# A nanobody against acetoacetate decarboxylase

Target, bacterial acetoacetate decarboxylase: MTRYDFSRAVSAFYEMPTELTRDLLPRDLQPLEAHHGSSIFAVTAFDFTESAVGPYQEIVLAIIVPPLIESGGDFPKSAFYPFLLGTSTPEARAHAIERWHLPHFMADIAVDFAESDGTVNVSVREGDKPILDYSVTEHQWEEVDHLYQCHMKDDAGQYKVDIHMRGQFCEHEEERGTLDIHDHPMCEKLDASEIAAFPFRELWMKQGHQLFEELETLS

Starting nanobody: QLQLVESGGGLVQAGGSLRLSCTASGFIQLMGWFRQGPGKEREFVASIEWNSGTTYYADSVKGRFTISRDNAKNTLYLQMNSLKSEDTAVYYCATFGPYPRGEGGRGEGFYWGKGTRVTVSS

Co-folded model of the target and the binder:
């Protein structure tokens, strides 16, 4: 298992047309639909405080997919395909590509977390160029241990990894957060006019960690 | 609000057959059968992708069980042939839901029916 400690993990989930997810997903993966024709774009930012490659910040752009259920396997809370990641250090970027086969933006990014009055504002930039901004609001906090399933595909094959997420957690569907997608290469495959302006779900985890299980080859 | 209603369980002799049904009252994308035998953990039996019809089976039931659906009736079936005593279990219809809203819903997850009991006698 590979461990990543974080002070914050902040996710927001937005509806978008299913037809527009097909350019974001490998041909063999189907999106999970919230209802017919409507799929789910997820954005997650991490402030990692300890890992095998030191502290770093990360942004994950993903489409939610149905989980792969295997005989004798666990039942994940959610499954996703990260179609693009960015990290604040080249060491974290190389680690994500080489160890996990994750699709990656090939320059460093920065993530600012600004907490005020029960809201966390996340600002993602490449130098002076804005990438995206979003906000998430707090709700009742509880300690959790959630299982997620991450799917990856590159020229060499298809993979998955099961990820345990542990920490102080709040989740709600009150649609209070915001989203601004800027004109940046990381967002070039997103159509901001077709993505919901408010998240239908907001997640915020504090003082937690990720445990990545062994990489599984599926192809 | 999604509801799953199973039927078709009962007592059957080894070597016999049963057909389970599960009617869903909401949007379905992925649906399947799971089972829990006495003193065991809940385990996967079979699943079907609703639109494509693609099926998946646990190794222990391949060749004996057939999963199918009727799109018009929003109903999932499990045809169980050549039943063995090891197939004795409560069988659960399940779907992996979209992000549910309202009471009891807190994101993605499995939605379970109440189950139907299958007992295979010698």
């Amino acid at each position: 298992m590979t461990r990543y400690d974080f002070s914050r993990a902040v996710s927001a989930f937005y509806e978008m047309p299913t037809e527009l997810t097909r350019d974001l997903l490998p041909r063999d993966l189907q999106p999970l639909e919230a209802h017919h024709g409507s799929s789910i774009f997820a954005v997650t930012a991490f402030d990692f405080t300890e890992s095998a490659v030191g502290p770093y910040q990360e942004i994950v752009l993903a489409i939610i997919v149905p989980p792969l259920i295997e005989s004798g396997g666990d039942f994940p809370k959610s499954a996703f395909y990260p179609f693009l990641l960015g990290t604040s250090t080249p060491e974290a970027r190389a680690h994500a590509i080489e160890r996990w086969h994750l699709p990656h933006f090939m320059a460093d990014i920065a993530v600012d977390f600004a907490e005020s009055d029960g809201t966390v504002n996340v600002s993602v930039r490449e130098g002076d160029k804005p990438i995206l901004d979003y906000s998430v609001t707090e709700h009742q906090w509880e300690e959790v241990d959630h299982l997620y399933q991450c799917h990856m595909k590159d020229d060499a094959g298809q993979y998955k990894v099961d990820i345990h997420m542990r920490g102080q957690f709040c989740e709600h569907e009150e649609e209070r957060g915001t989203l601004d997608i800027h004109d940046h290469p990381m967002c070039e495959k997103l159509d901001a006019s077709e993505i919901a302006a408010f998240p239908f779900r907001e997640l915020w985890m504090k003082q937690g960690h990720q445990l990545f299980e062994e990489l599984e080859t599926l192809s | 609000q999604l509801q799953l209603v199973e039927s078709g369980g009962g007592l059957v002799q080894a070597g016999g057959s049963l057909r389970l049904s599960c009617t869903a009252s909401g949007f379905i994308q992925l649906m399947g059968w799971f089972r829990q035998g006495p003193g065991k953990e809940r385990e996967f039996v079979a699943s079907i992708e609703w639109n494509s019809g693609t099926t998946y089976y646990a190794d222990s039931v391949k060749g004996r069980f057939t999963i199918s659906r009727d799109n018009a009736k929003n109903t999932l079936y499990l045809q169980m042939n050549s039943l063995k005593s090891e197939d004795t279990a409560v069988y659960y219809c399940a779907t992996f839901g979209p992000y549910p809203r309202g009471e009891g819903g807190r994101g993605e997850g499995f939605y379970w029916g109440k189950g139907t009991r299958v007992t295979v006698s010698s």

At the start, binder Phe27 and Gln29 meet the target loop Pro31–His36, several binder aromatics cover target Ile69 and Phe75, and the long CDR3 loop reaches target Ser78 and Glu175. Numbering is sequential along each chain, not by an antibody scheme.

All structures and outcomes here are computed, not measured. Every mutation is in the binder, and each design is compared with the template, the best design so far.

## The long CDR3 loop

Problem: Arg106 forms a salt bridge with target Glu142. Is p.Arg106Asp likely to hurt the interaction?

Solution: Yes, predicted binding weakens, and the template stays. No reliable pose emerges, but reversing the charge plausibly turns attraction into repulsion.

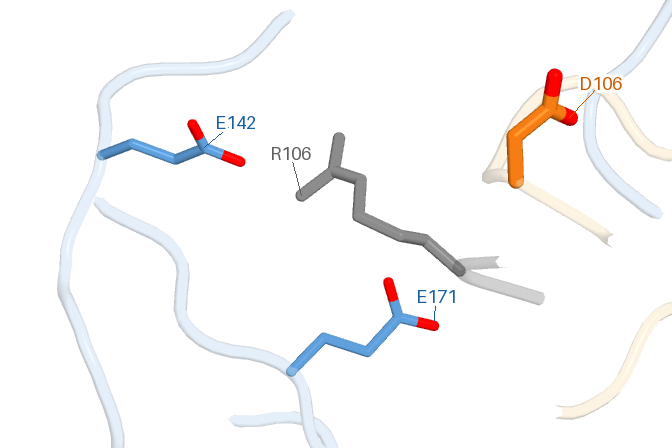
The p.Arg106Asp variant is laid onto the template's pose, with the old side chain gray, the new one orange, and target Glu142 and Glu171 blue. Throughout, dashed lines are the polar contacts of just the one model drawn; the description keeps to bonds found in a majority of the models.

Problem: Gly97 only grazes target Leu32. Is p.Gly97Tyr bad news for binding?

Solution: Yes, very bad news in the prediction, so Gly97 stays. The binder cannot be placed confidently, perhaps because the ring has no room.

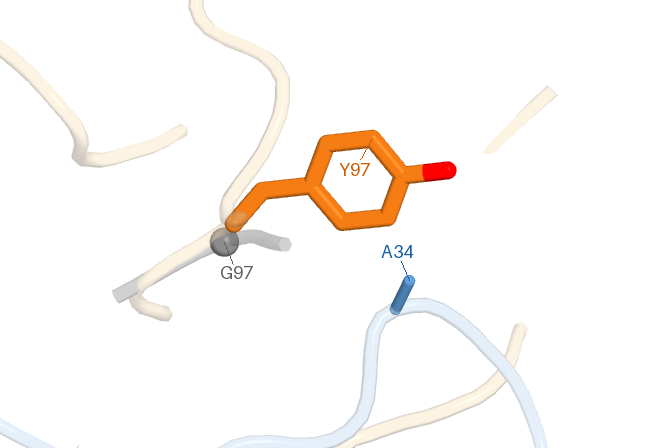
The p.Gly97Tyr mutation appears with target Ala34.

Problem: Pro100 lightly touches target Glu173 and Arg201. How does p.Pro100Arg affect the bound state?

Solution: The modelled complex is stabilised, and this becomes the template. Arg100 only brushes Glu173, while binder Leu30 and Pro98 gain packing against target Pro67 and Glu33, respectively. A positive charge near acidic residues, or a freer backbone, may help.

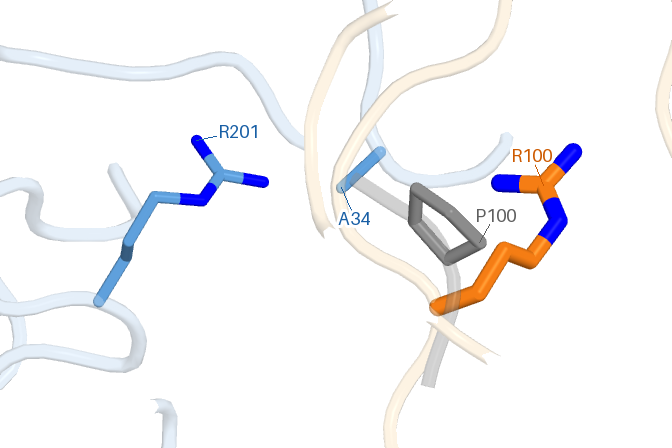
The p.Pro100Arg mutation appears with target Ala34 and Arg201.

Problem: Glu108 rests against target Ser78 and hydrogen-bonds to it. Does p.Glu108Gln make binding tighter or looser?

Solution: Tighter, by prediction, and it is carried forward. Gln108 still touches Ser78, but now bonds through its backbone to target Lys77, while binder Leu30 leaves target Pro67. Removing a charge probably suits the largely hydrophobic surroundings.

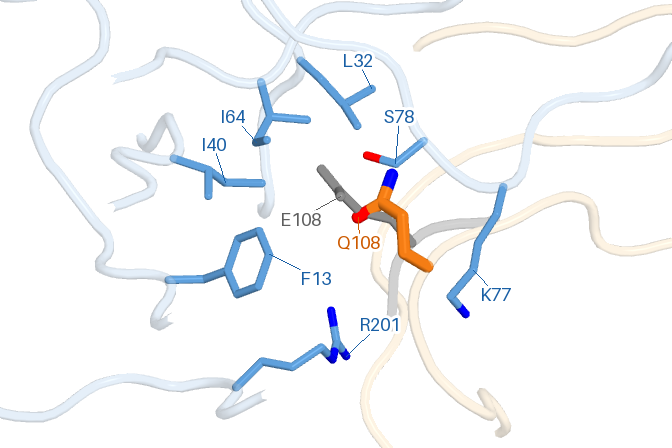
The p.Glu108Gln mutation appears with target Phe13, Ile40, Ile64, Lys77 and Ser78.

## Around target Glu33 and Lys77

Problem: Gln29 hydrogen-bonds to the backbone of target Pro31 and Glu33 and lies against Leu32 and Glu33. Is p.Gln29Asn likely to hurt?

Solution: Yes, predicted binding is far weaker, so Gln29 stays. Asn29 keeps the Glu33 bond but seems too short to reach Pro31. Other contacts shift too, and binder Gly109 loses its bond to target Lys77.

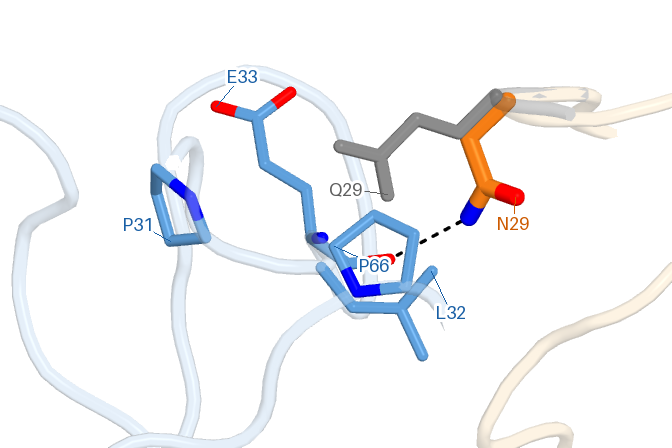
The p.Gln29Asn mutation appears with target Pro31, Leu32, Glu33 and Pro66.

Problem: Gln29 holds that same backbone, and Phe110 covers target Ile69, Phe75 and Pro76. Is p.Gln29Leu/p.Phe110Tyr bad news?

Solution: Yes, the computed result is far worse, and neither mutation is kept. There is no dependable pose. Leucine cannot make glutamine's side-chain hydrogen bonds, but the tyrosine hydroxyl could also be responsible.

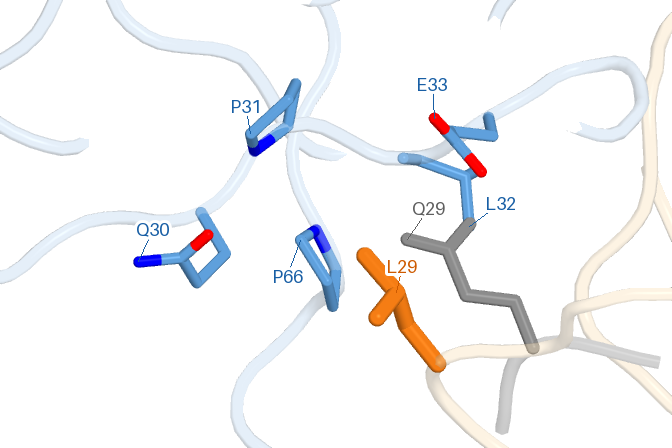
The p.Gln29Leu mutation appears with target Gln30–Glu33 and Pro66.

Problem: Gly109 shares a backbone-to-backbone hydrogen bond with target Lys77. What does p.Gly109Trp do to the bound state?

Solution: It is predicted to be greatly destabilised, so Gly109 stays. The pose is uncertain, but such closely paired backbones probably leave no space for tryptophan.

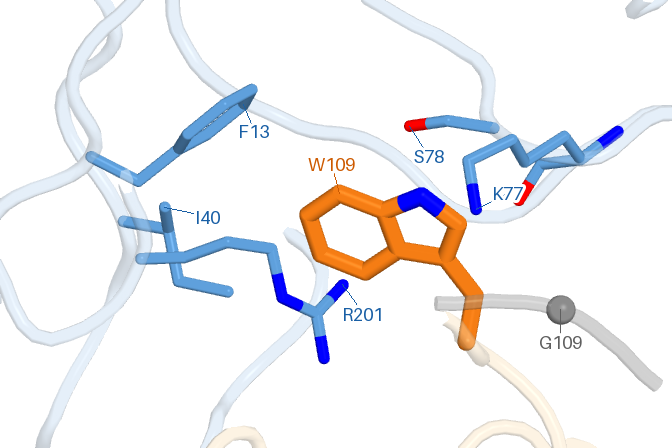
The p.Gly109Trp mutation appears with target Phe13, Ile40, Lys77, Ser78 and Arg201.

## Around target Glu173 and Arg201

Problem: Gly107 skims target Glu173 and Arg201. Does the p.Gly107Glu design bind more tightly or more loosely?

Solution: Much more loosely in the model, and it is set aside. Glu107 finds no lasting partner, and the bond from binder Gly109 to target Lys77 disappears. The loop may need glycine to take its shape.

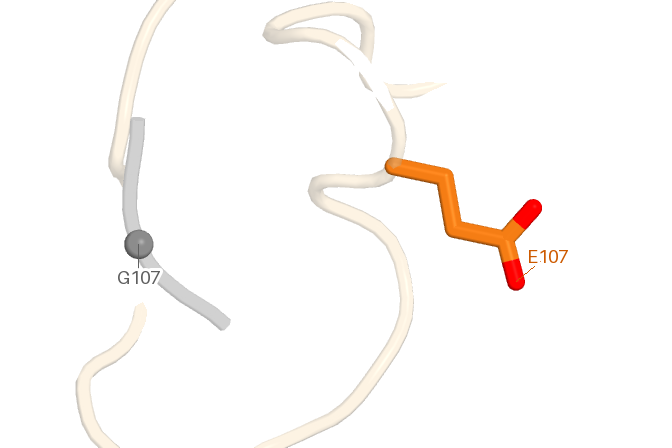
For p.Gly107Glu, the old binder is laid onto the new pose, with no target residue near enough to draw.

Problem: The backbone of Arg101 hydrogen-bonds to target Glu173. Is p.Arg101Ile likely to harm the interaction?

Solution: Yes, weaker binding is expected, and Arg101 stays. Ile101 keeps the bond and adds packing against Glu173, while binder Phe27 loses touch with target Ala34. These contacts do not clearly explain the result, though losing positive charge beside a glutamate may matter.

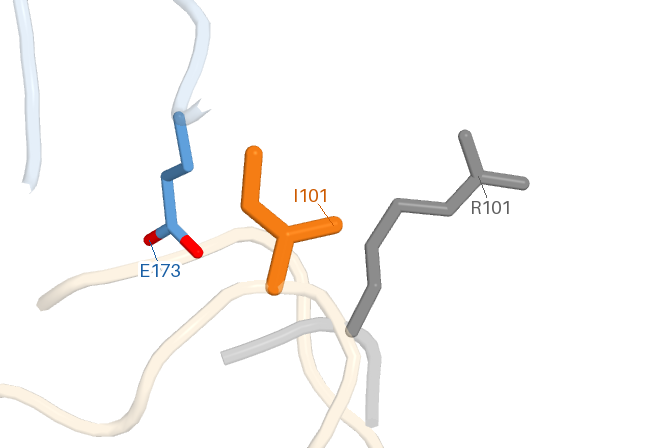
The p.Arg101Ile mutation appears with target Glu173.

Problem: Arg106 now has no steady partner, while Gln108 touches target Ser78 and bonds through its backbone to Lys77. Is p.Arg106Asp/p.Gln108Phe bad news?

Solution: No, it is good news for predicted binding, and both mutations enter the template. Phe108 keeps those contacts and nestles among target Phe13, Leu32, Ile40, Ile64 and Phe200. Asp106 makes a salt bridge and a backbone hydrogen bond to target Arg201, and binder Arg100 pairs with target Glu15. Since Asp106 alone fares worse in the starting design, filling the hydrophobic pocket may drive the gain, but neither mutation is isolated here.

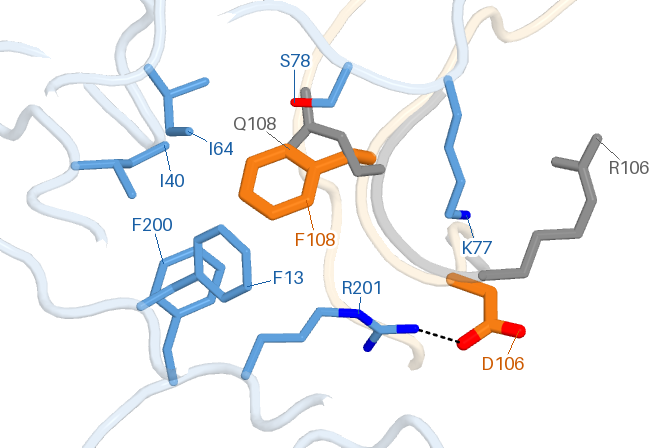
The p.Arg106Asp/p.Gln108Phe pair appears with target Phe13, Ile40, Ile64, Phe200 and Arg201.

## The aromatic contacts and their neighbours

Problem: Phe27 lies along target Glu33–His36, and Asp106 pairs with target Arg201. How does p.Phe27Met/p.Asp106Ile affect the bound state?

Solution: The computed complex is strongly destabilised, and the template stands. No trustworthy pose results. Losing the flat ring, the salt bridge or both could be the cause.

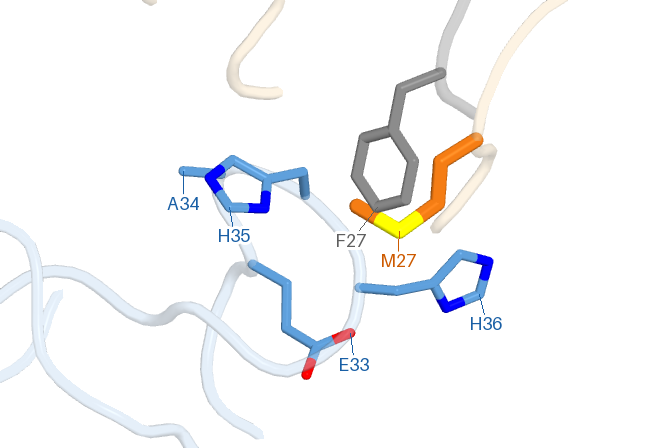
The p.Phe27Met mutation appears with target Glu33, Ala34, His35 and His36.

Problem: Gly107 now just brushes target Arg201. Does p.Gly107Arg tighten or loosen binding?

Solution: Predicted binding is far looser, so Gly107 stays. Arg107 makes only glancing contacts, binder Asp106 loses its salt bridge to Arg201, and binder Arg101 loses its bond to target Glu173. With both charges faring badly here, glycine's size or flexibility is probably what counts.

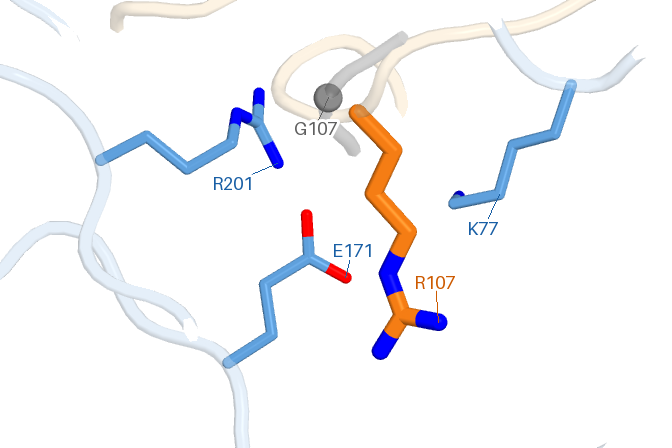
The p.Gly107Arg mutation appears with target Lys77, Glu171 and Arg201.

Problem: Phe96 presses against target Leu32, Pro67 and Lys77. Is p.Phe96Ile likely to hurt?

Solution: Yes, severely in the prediction, and Phe96 is kept. Ile96 reaches only Pro67, and the salt bridges to target Glu15 and Arg201 vanish, although binder Tyr99 gains a backbone bond to Arg201. The ring likely both spans the surface and braces CDR3.

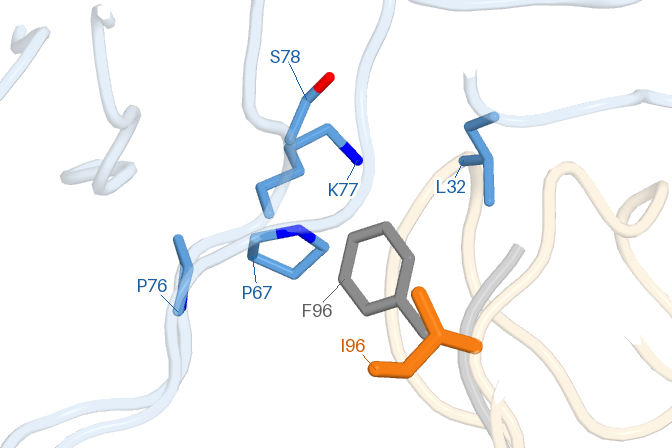
The p.Phe96Ile mutation appears with target Leu32, Pro67 and Lys77.

Problem: Phe27 covers target Glu33–His36, and Phe108 fills the hydrophobic pocket. Is p.Phe27Asn/p.Phe108Asp bad news?

Solution: Yes, binding is expected to be far weaker, and neither mutation is kept. No convincing pose is found. Lost aromatic packing and a charge facing the pocket are plausible causes that this design cannot separate.

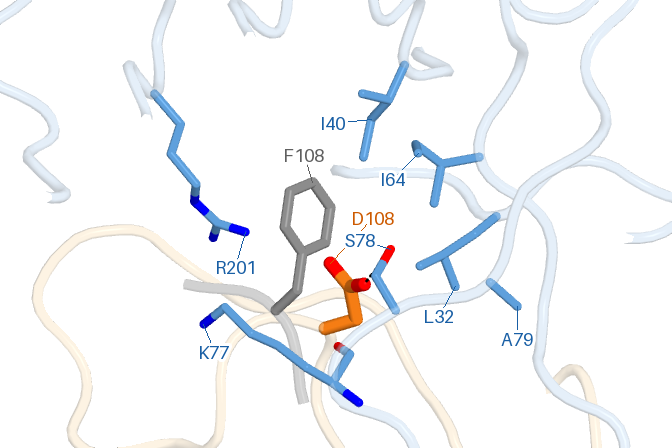
The p.Phe108Asp mutation appears with target Leu32, Ile40, Ile64, Lys77 and Ser78.

## The whole interface

The best design carries p.Pro100Arg/p.Arg106Asp/p.Glu108Phe and is predicted to bind far better than the start.

Final nanobody: QLQLVESGGGLVQAGGSLRLSCTASGFIQLMGWFRQGPGKEREFVASIEWNSGTTYYADSVKGRFTISRDNAKNTLYLQMNSLKSEDTAVYYCATFGPYRRGEGGDGFGFYWGKGTRVTVSS

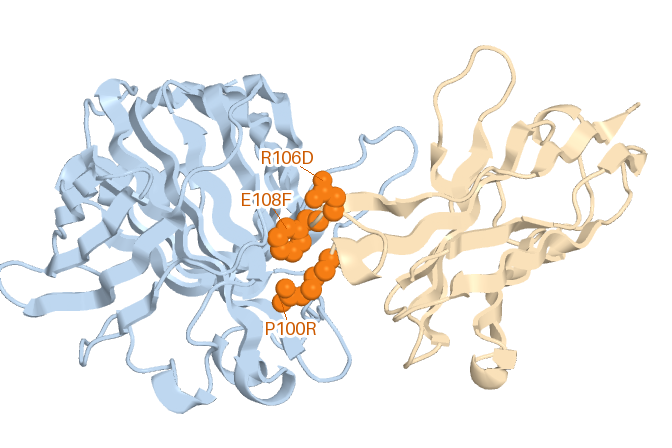
The final complex shows the target in pale blue, the binder in pale orange, and side chains that differ from the start as orange spheres.

The predictions favour an aromatic core on the binder: Phe108 in the pocket around target Ile40 and Phe200, Phe96 across target Leu32 and Pro67, and Phe27 along target Glu33–His36. The evidence for Phe27 and Phe108 comes from paired mutations. Binder Phe34, Phe44, Phe110 and Trp112 cover the target's Ile69 and Phe75 patch, though none is tested alone.

Around that core, they favour Gln29 for reaching the target backbone, arginines at 100 and 101 beside target glutamates, and, alongside Phe108, Asp106 facing target Arg201. They argue against shortening Gln29, trading the interface rings for smaller side chains, or putting large residues in place of binder Gly97, Gly107 or Gly109.